Designing a nanobody against a Burkholderiaceae integrase

The target is an integrase from Burkholderiaceae, and the sequence used here may be a single domain of it. The site combines the N-terminal loop with several helices and neighbouring loops, offering both positively charged and nonpolar side chains.

Target sequence: MHIKRAKTLKPAQIRHLLRVTEATSRHPERDALVLLLGFTCGMRISEIARIEVADVLQPSGLIREEVSLRAAITKGCRQRCVYLSHPKALAALNRYIEWRWKRSKGTAMDRQKWRGLMPQTSLILTHKGSRYELSVKRRTNDSGEQVEYLAADSLQSYVTGLYRAAGLGKGYSSHSGRRTFASRLLAQGHSIETVQILLGHAHLDHVSPYLEVTEREFLEAIEGLEEMFATD

Starting nanobody sequence: QVQLQESGGGLVQPGGSLRLSCAASGSIDSYDFVGWYRQAPGKQREPVAISIDEDLPSYAEPVKGRFTISRDNAQNKVYLQMNSLKPEDTAVYYCWLDAEGSEYPSWGQGTQVTVSS

Predicted complex (target, then binder):
Amino acid sequence: MHIKRAKTLKPAQIRHLLRVTEATSRHPERDALVLLLGFTCGMRISEIARIEVADVLQPSGLIREEVSLRAAITKGCRQRCVYLSHPKALAALNRYIEWRWKRSKGTAMDRQKWRGLMPQTSLILTHKGSRYELSVKRRTNDSGEQVEYLAADSLQSYVTGLYRAAGLGKGYSSHSGRRTFASRLLAQGHSIETVQILLGHAHLDHVSPYLEVTEREFLEAIEGLEEMFATD
Amino acid sequence: QVQLQESGGGLVQPGGSLRLSCAASGSIDSYDFVGWYRQAPGKQREPVAISIDEDLPSYAEPVKGRFTISRDNAQNKVYLQMNSLKPEDTAVYYCWLDAEGSEYPSWGQGTQVTVSS
Repeated sequence: MHIKRAKTLKPAQIRHLLRVTEATSRHPERDALVLLLGFTCGMRISEIARIEVADVLQPSGLIREEVSLRAAITKGCRQRCVYLSHPKALAALNRYIEWRWKRSKGTAMDRQKWRGLMPQTSLILTHKGSRYELSVKRRTNDSGEQVEYLAADSLQSYVTGLYRAAGLGKGYSSHSGRRTFASRLLAQGHSIETVQILLGHAHLDHVSPYLEVTEREFLEAIEGLEEMFATD
Repeated sequence: QVQLQESGGGLVQPGGSLRLSCAASGSIDSYDFVGWYRQAPGKQREPVAISIDEDLPSYAEPVKGRFTISRDNAQNKVYLQMNSLKPEDTAVYYCWLDAEGSEYPSWGQGTQVTVSS
């Protein structure tokens, strides 16, 4: 069975999706944040499902601009970073953290550490306050062998439902955010090298000499995603 | 992970052309991103071309106007047409694909391209 890659969104479609989500979702703070993590950070759905409070917040409550996905979601694998610097993503994150606190979703008694959230909890919670579960999936490869991998099926289906609710069901899915992220950066004239690193396609040995300069460039690229939300 | 095999490399004179091919063990139409990297002797591996959509390819600055990435979804192949080759294009060329369900791109074994008189 062949599954076609998801469509990318134009600025008007992104604005429409966010507006409908914020107006009609039962959980607008969380759902807007999940969408923006895809559009402005290029995160895969499995990464969004795994990231924890301590990965995005310092103990002081300050938001980390550079978020290491290695520390959050995998062991002993290659590290990649995302850059949580777009103003809309930061605003959505702040609103969602306050919602978690006010609704006591994974909270501790000490408001002064991690803005009152338990640092080891998943950032993105279900409406019941639980993490989104990962599923073991099995498929047959081309040589007839069964292979297993972890998928965030529940969150993936939920996010695809957000697209459908905004009238973006045909060919749009939870994968559209990351693909739109890459497409918009290239359209703005960012180098293929920059975009490839932001997508996590670079090897670690390729990035070590440029790490400090590259971080500044990445932060500026993310902050400058103005075209993604431009009014027509 | 999908297995990839590059072919079409070889020795060519400056100004010549080569067409690299990458055969994938699975459907390439399902992949979010496909592309080519290269690594010259003593240098870091660098991106050459990326295809997000068939009508929106992007290229590294040194190869713009000379190289063209394309796909054949029916045959599960990715191509790199390389025209007006220069000695600076001498490198091992790697195909790569990024698919949901894998945290990292799949890489091929590489094919050598040598541009010299």

All structures and binding outcomes here are computer predictions, not measurements. Residues are numbered sequentially along each chain, without an antibody numbering scheme. Every replacement is in the binder, and each step is compared with the parent, the best design so far.

What does D29->Q + P105->L do to binding?

Result: It is expected to hurt, and the parent stays. In the parent, CDR1 residue D29 rests against target K4 and holds target R5 through a salt bridge and a hydrogen bond between backbones. P105 in CDR3 only grazes target H201. The variant has no reliably modelled pose. Glutamine's lack of charge is a plausible cause, but the leucine may contribute.

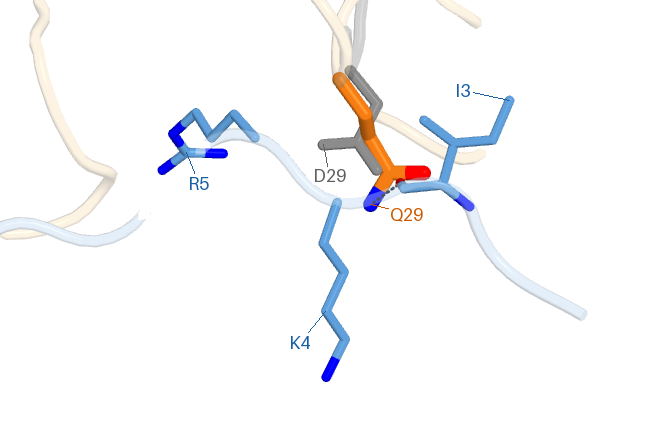
Binder D29->Q is shown near target I3, K4 and R5, with the old side chain gray, the new one orange and target residues blue. Only one of the repeated predictions is pictured each time, with dashes for its possible hydrogen bonds; the text follows the consensus of the predictions, so the two can differ.

How does F33->Q + S102->D fare?

Result: The pair is expected to hurt badly and is dropped. The parent's F33, in CDR1, nestles among target R178, R179, A182, L199 and H201, whereas S102 in CDR3 scarcely reaches target R44. The variant cannot be placed with confidence. Exchanging a well-packed ring for a polar amide is the likelier problem, though the step does not isolate it.

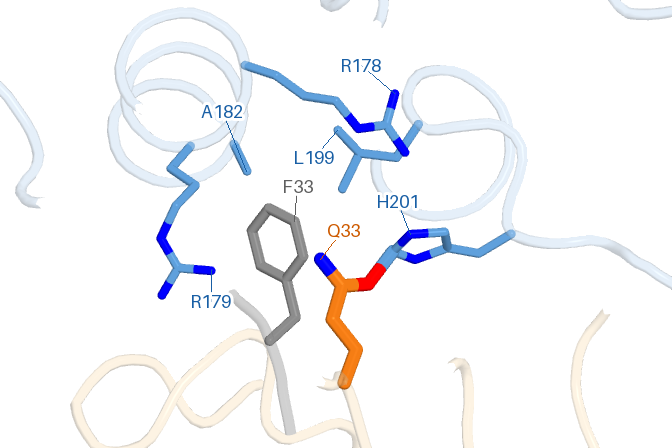
Binder F33->Q is shown with target R178, R179, A182, L199 and H201.

What about I52->V + E100->D + G101->R?

Result: Together they are expected to help, and all three carry forward. In CDR2, V52 keeps a backbone hydrogen bond to target R179 but gives up isoleucine's packing there and its bond to target R5. In CDR3, position 100 moves from target H175 to salt bridges with target R44 and R178. R101 now leans on H175, where glycine only brushed target Y149. Binder D29 gains a salt bridge and D98 loses one. The new charge pairing may explain the gain, but no replacement earns sole credit.

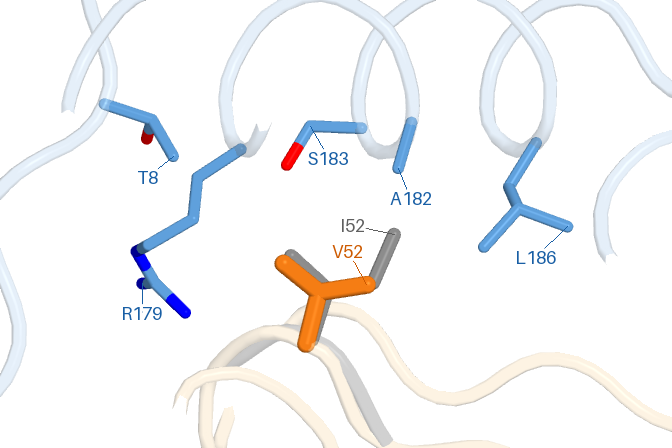
Binder I52->V is shown with target R179, A182, S183 and L186.

Where does S27->V + F33->T + D53->E lead?

Result: This is expected to hurt severely, so the parent stays. The parent's S27, in CDR1, has no stable contact, its F33 is well packed, and its D53, in CDR2, pairs with target R5 and R179. No dependable pose emerges for the variant. A second large setback without F33 suggests that the ring matters, although the longer acid at 53 could also fit poorly.

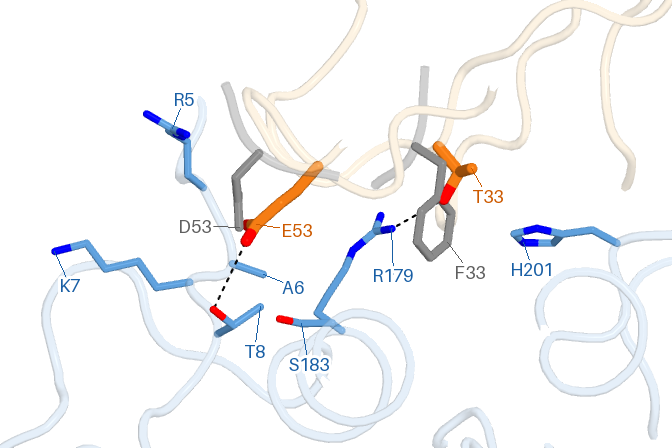
Binder F33->T + D53->E is shown with target R5, R179, S183 and H201.

What follows from S30->N + D53->Y + D100->E?

Result: The combination is expected to hurt and is set aside. In CDR1, N30 loses serine's faint contact with the target's N-terminal loop. Y53 lies against target R5 and K7 in place of salt bridges to R5 and R179. E100 trades its bridges for packing on target I45 and H175. Binder D29 also loses its bridges, while D98 regains one. The overall loss of charge pairing is a reasonable explanation.

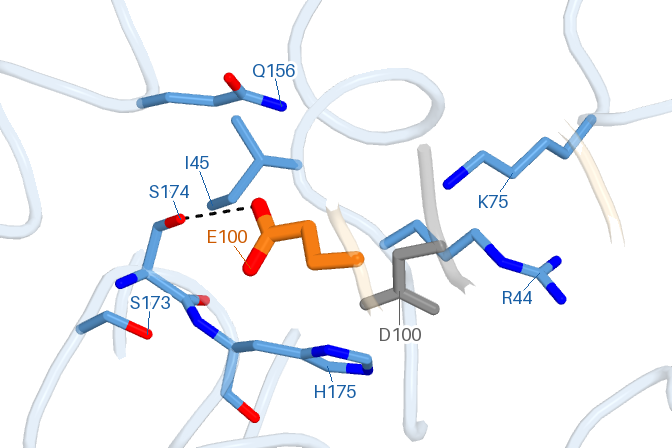
Binder D100->E is shown with target R44, I45, K75 and H175.

What does P57->T do alone?

Result: It is expected to help and joins the parent. Neither residue at this CDR2 position touches the target consistently, so local contacts do not explain the gain. Elsewhere, binder S27 acquires a hydrogen bond to target H2. Removing proline's constraint may let the backbone settle differently.

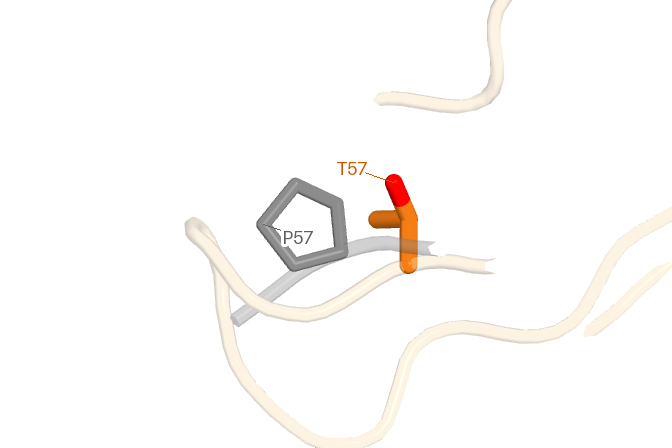
Binder P57->T is shown, with no target residue close enough to draw.

How does S102->Y compare?

Result: Tyrosine is expected to help and is kept. In CDR3, serine only skims target R139 and Y149. Y102 makes a backbone hydrogen bond to target K75, and binder E103 comes to rest against the same lysine. The larger residue may therefore work by positioning the loop.

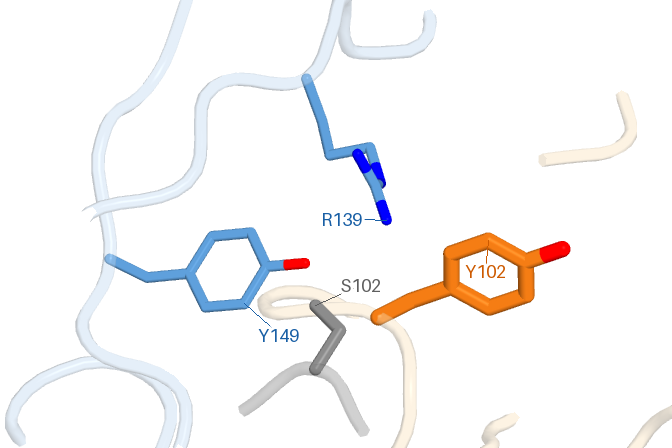
Binder S102->Y is shown with target R139 and Y149.

What happens with S30->D?

Result: The replacement is expected to hurt, so serine stays. Aspartate keeps serine's contact with target I3 and adds H2, but binder E103 loses its contact with target K75. The acid forms no salt bridge despite the basic residues nearby, so its charge may go unrewarded.

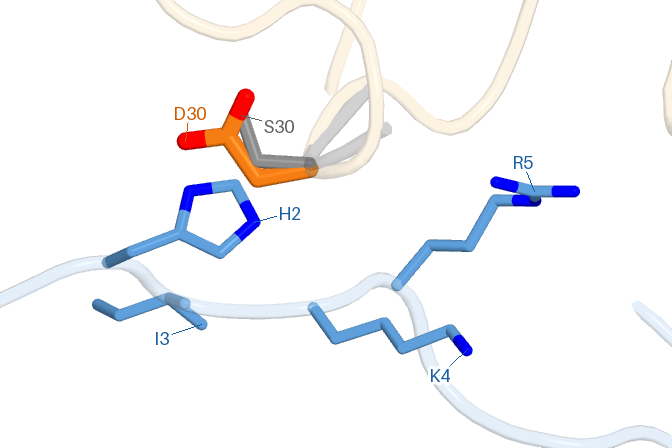
Binder S30->D is shown with target H2, I3, K4 and R5.

And what happens with S30->A?

Result: It is expected to make little difference, and the parent is retained. Alanine sits against target I3 just as serine does, suggesting that a small side chain suffices and the hydroxyl adds little.

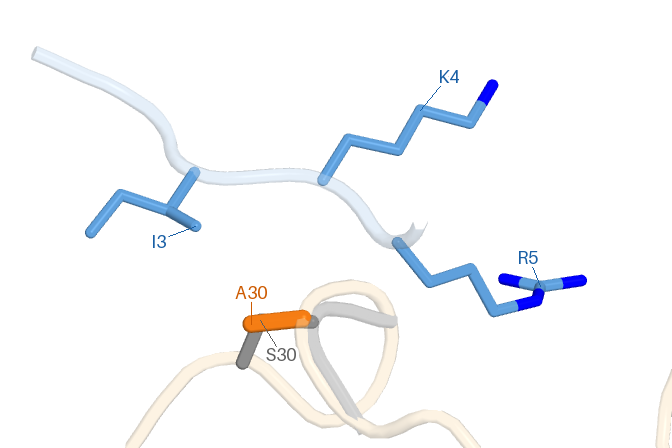
Binder S30->A is shown with target I3, K4 and R5.

What comes of D100->Y?

Result: Tyrosine here is expected to hurt greatly and is rejected. It packs against target H175, R178 and R179 and hydrogen bonds to R178, but aspartate's salt bridges to R44 and R178 vanish. New contacts from binder D29, D32 and L56 do not compensate. This basic patch seems to prefer an acid to a bulky neutral ring.

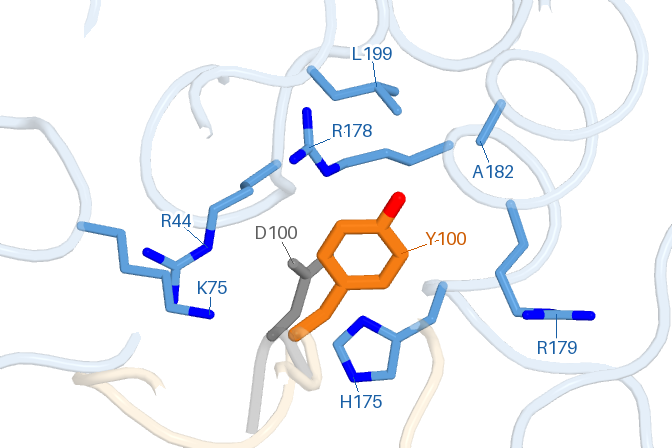
Binder D100->Y is shown with target R44, H175, R178 and R179.

How does D29->S + V52->E + T57->E turn out?

Result: The set is expected to hurt badly, and none of it carries forward. In the parent, D29 pairs with target R5, V52 lies against target A182 and L186, and T57 just reaches L186. Without a trustworthy pose for the variant, its contacts are unknown. Removing a paired charge and placing acids beside a nonpolar patch could both be costly.

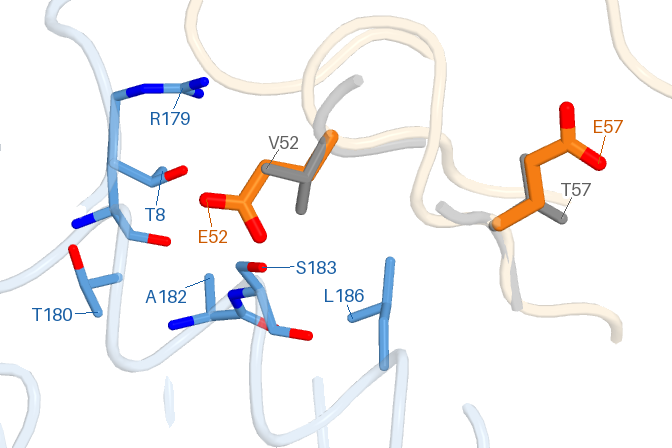
Binder V52->E + T57->E is laid onto the parent's pose near target R179, A182, S183 and L186.

What about D29->P + S58->K + Y104->I?

Result: These are expected to hurt severely, leaving the parent in place. Proline, which lacks both a charge and a backbone NH, loses D29's hold on target R5. In CDR2, K58 extends serine's contact with target I192 to L186, H190 and S191. In CDR3, I104 meets target K75 where tyrosine met G76 and V147. The binder shifts, and its D98, A99 and Y102 lose their polar links to K75. Disruption in CDR1 and CDR3 probably outweighs what lysine adds.

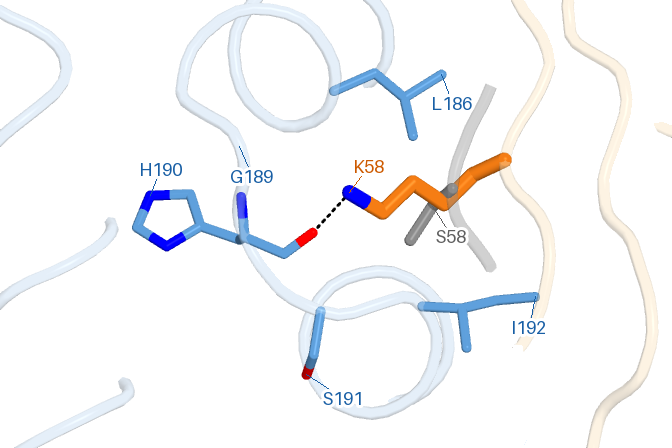
Binder S58->K is shown with target L186, H190, S191 and I192.

What does D32->N do?

Result: It is expected to hurt greatly, so aspartate stays. D32 in CDR1 lies against target R179 with a backbone hydrogen bond, whereas N32 hardly reaches it. The pose moves, and binder D29 loses its bonds to target R5. Since aspartate and asparagine are similar in size, the negative charge probably helps seat CDR1 on this basic surface.

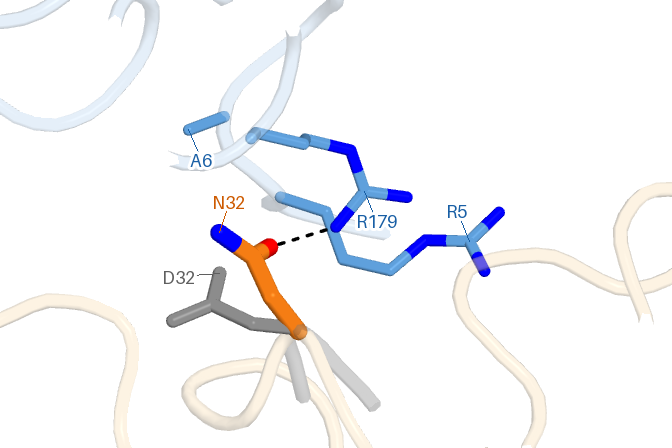
Binder D32->N is shown with target R5, A6 and R179.

How does I50->L + D100->E fare?

Result: The pair is expected to help and gives the new parent. L50 in CDR2 keeps isoleucine's contacts with target I192 and Q196. E100 gives up aspartate's salt bridges but stays against target R44 and hydrogen bonds to H175 and the backbone of I45. Binder D98 gains a hydrogen bond to target H201. Glutamate's reach may be useful here, but D100->E also appears in an earlier losing combination, so neither acid is shown to be better by itself.

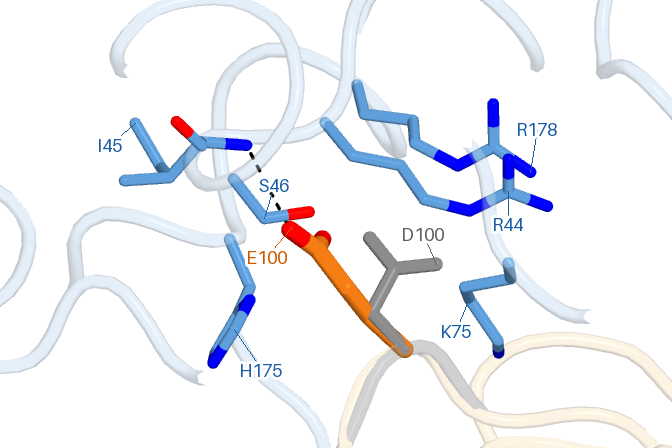
Binder D100->E is shown with target R44, I45, H175 and R178.

What follows from Y59->V?

Result: Valine is expected to help and is kept. Both residues at this CDR2 position only graze target I192. However, binder A60 now settles against I192 and framework Q44 meets target H206, while binder S58 leaves target L186. The smaller side chain may act indirectly by letting the framework approach.

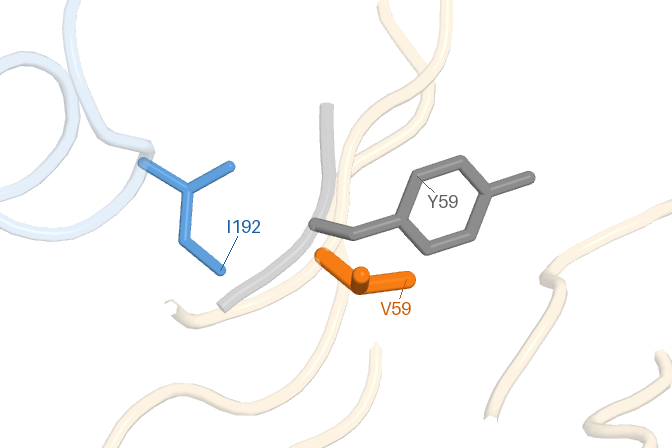
Binder Y59->V is shown with target I192.

That variant is the best overall and is predicted to bind far better than the start, with a confidently modelled interface. It carries I50->L + I52->V + P57->T + Y59->V + G101->R + S102->Y, with position 100 back at glutamate.

Final sequence: QVQLQESGGGLVQPGGSLRLSCAASGSIDSYDFVGWYRQAPGKQREPVALSVDEDLTSVAEPVKGRFTISRDNAQNKVYLQMNSLKPEDTAVYYCWLDAERYEYPSWGQGTQVTVSS

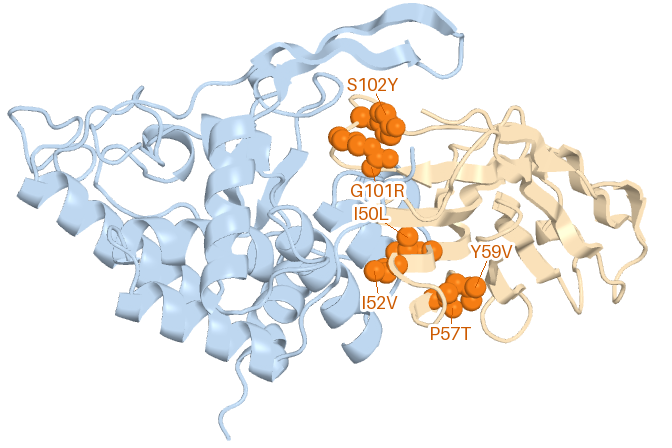
The final complex is shown with the target pale blue, the binder pale orange and side chains that differ from the start as orange spheres.

What, then, does this target want from a binder? The predictions favor acids facing its basic surface: binder D29, D32 and D53 near target R5 and R179, and aspartate or glutamate at binder 100 near target R44 and H175. Single replacements support this at 32 and 100, while the evidence at 29 and 53 comes from combinations.

They also favor keeping binder F33 against target A182, L199 and H201, again judging from combinations, and aliphatic side chains at binder 50 and 52 along the target's helices. Around this core, they prefer serine or alanine at binder 30, threonine at 57, valine at 59 and tyrosine at 102. They argue against neutralizing the key acids, removing the ring at 33, or adding acids at 30 or beside target L186.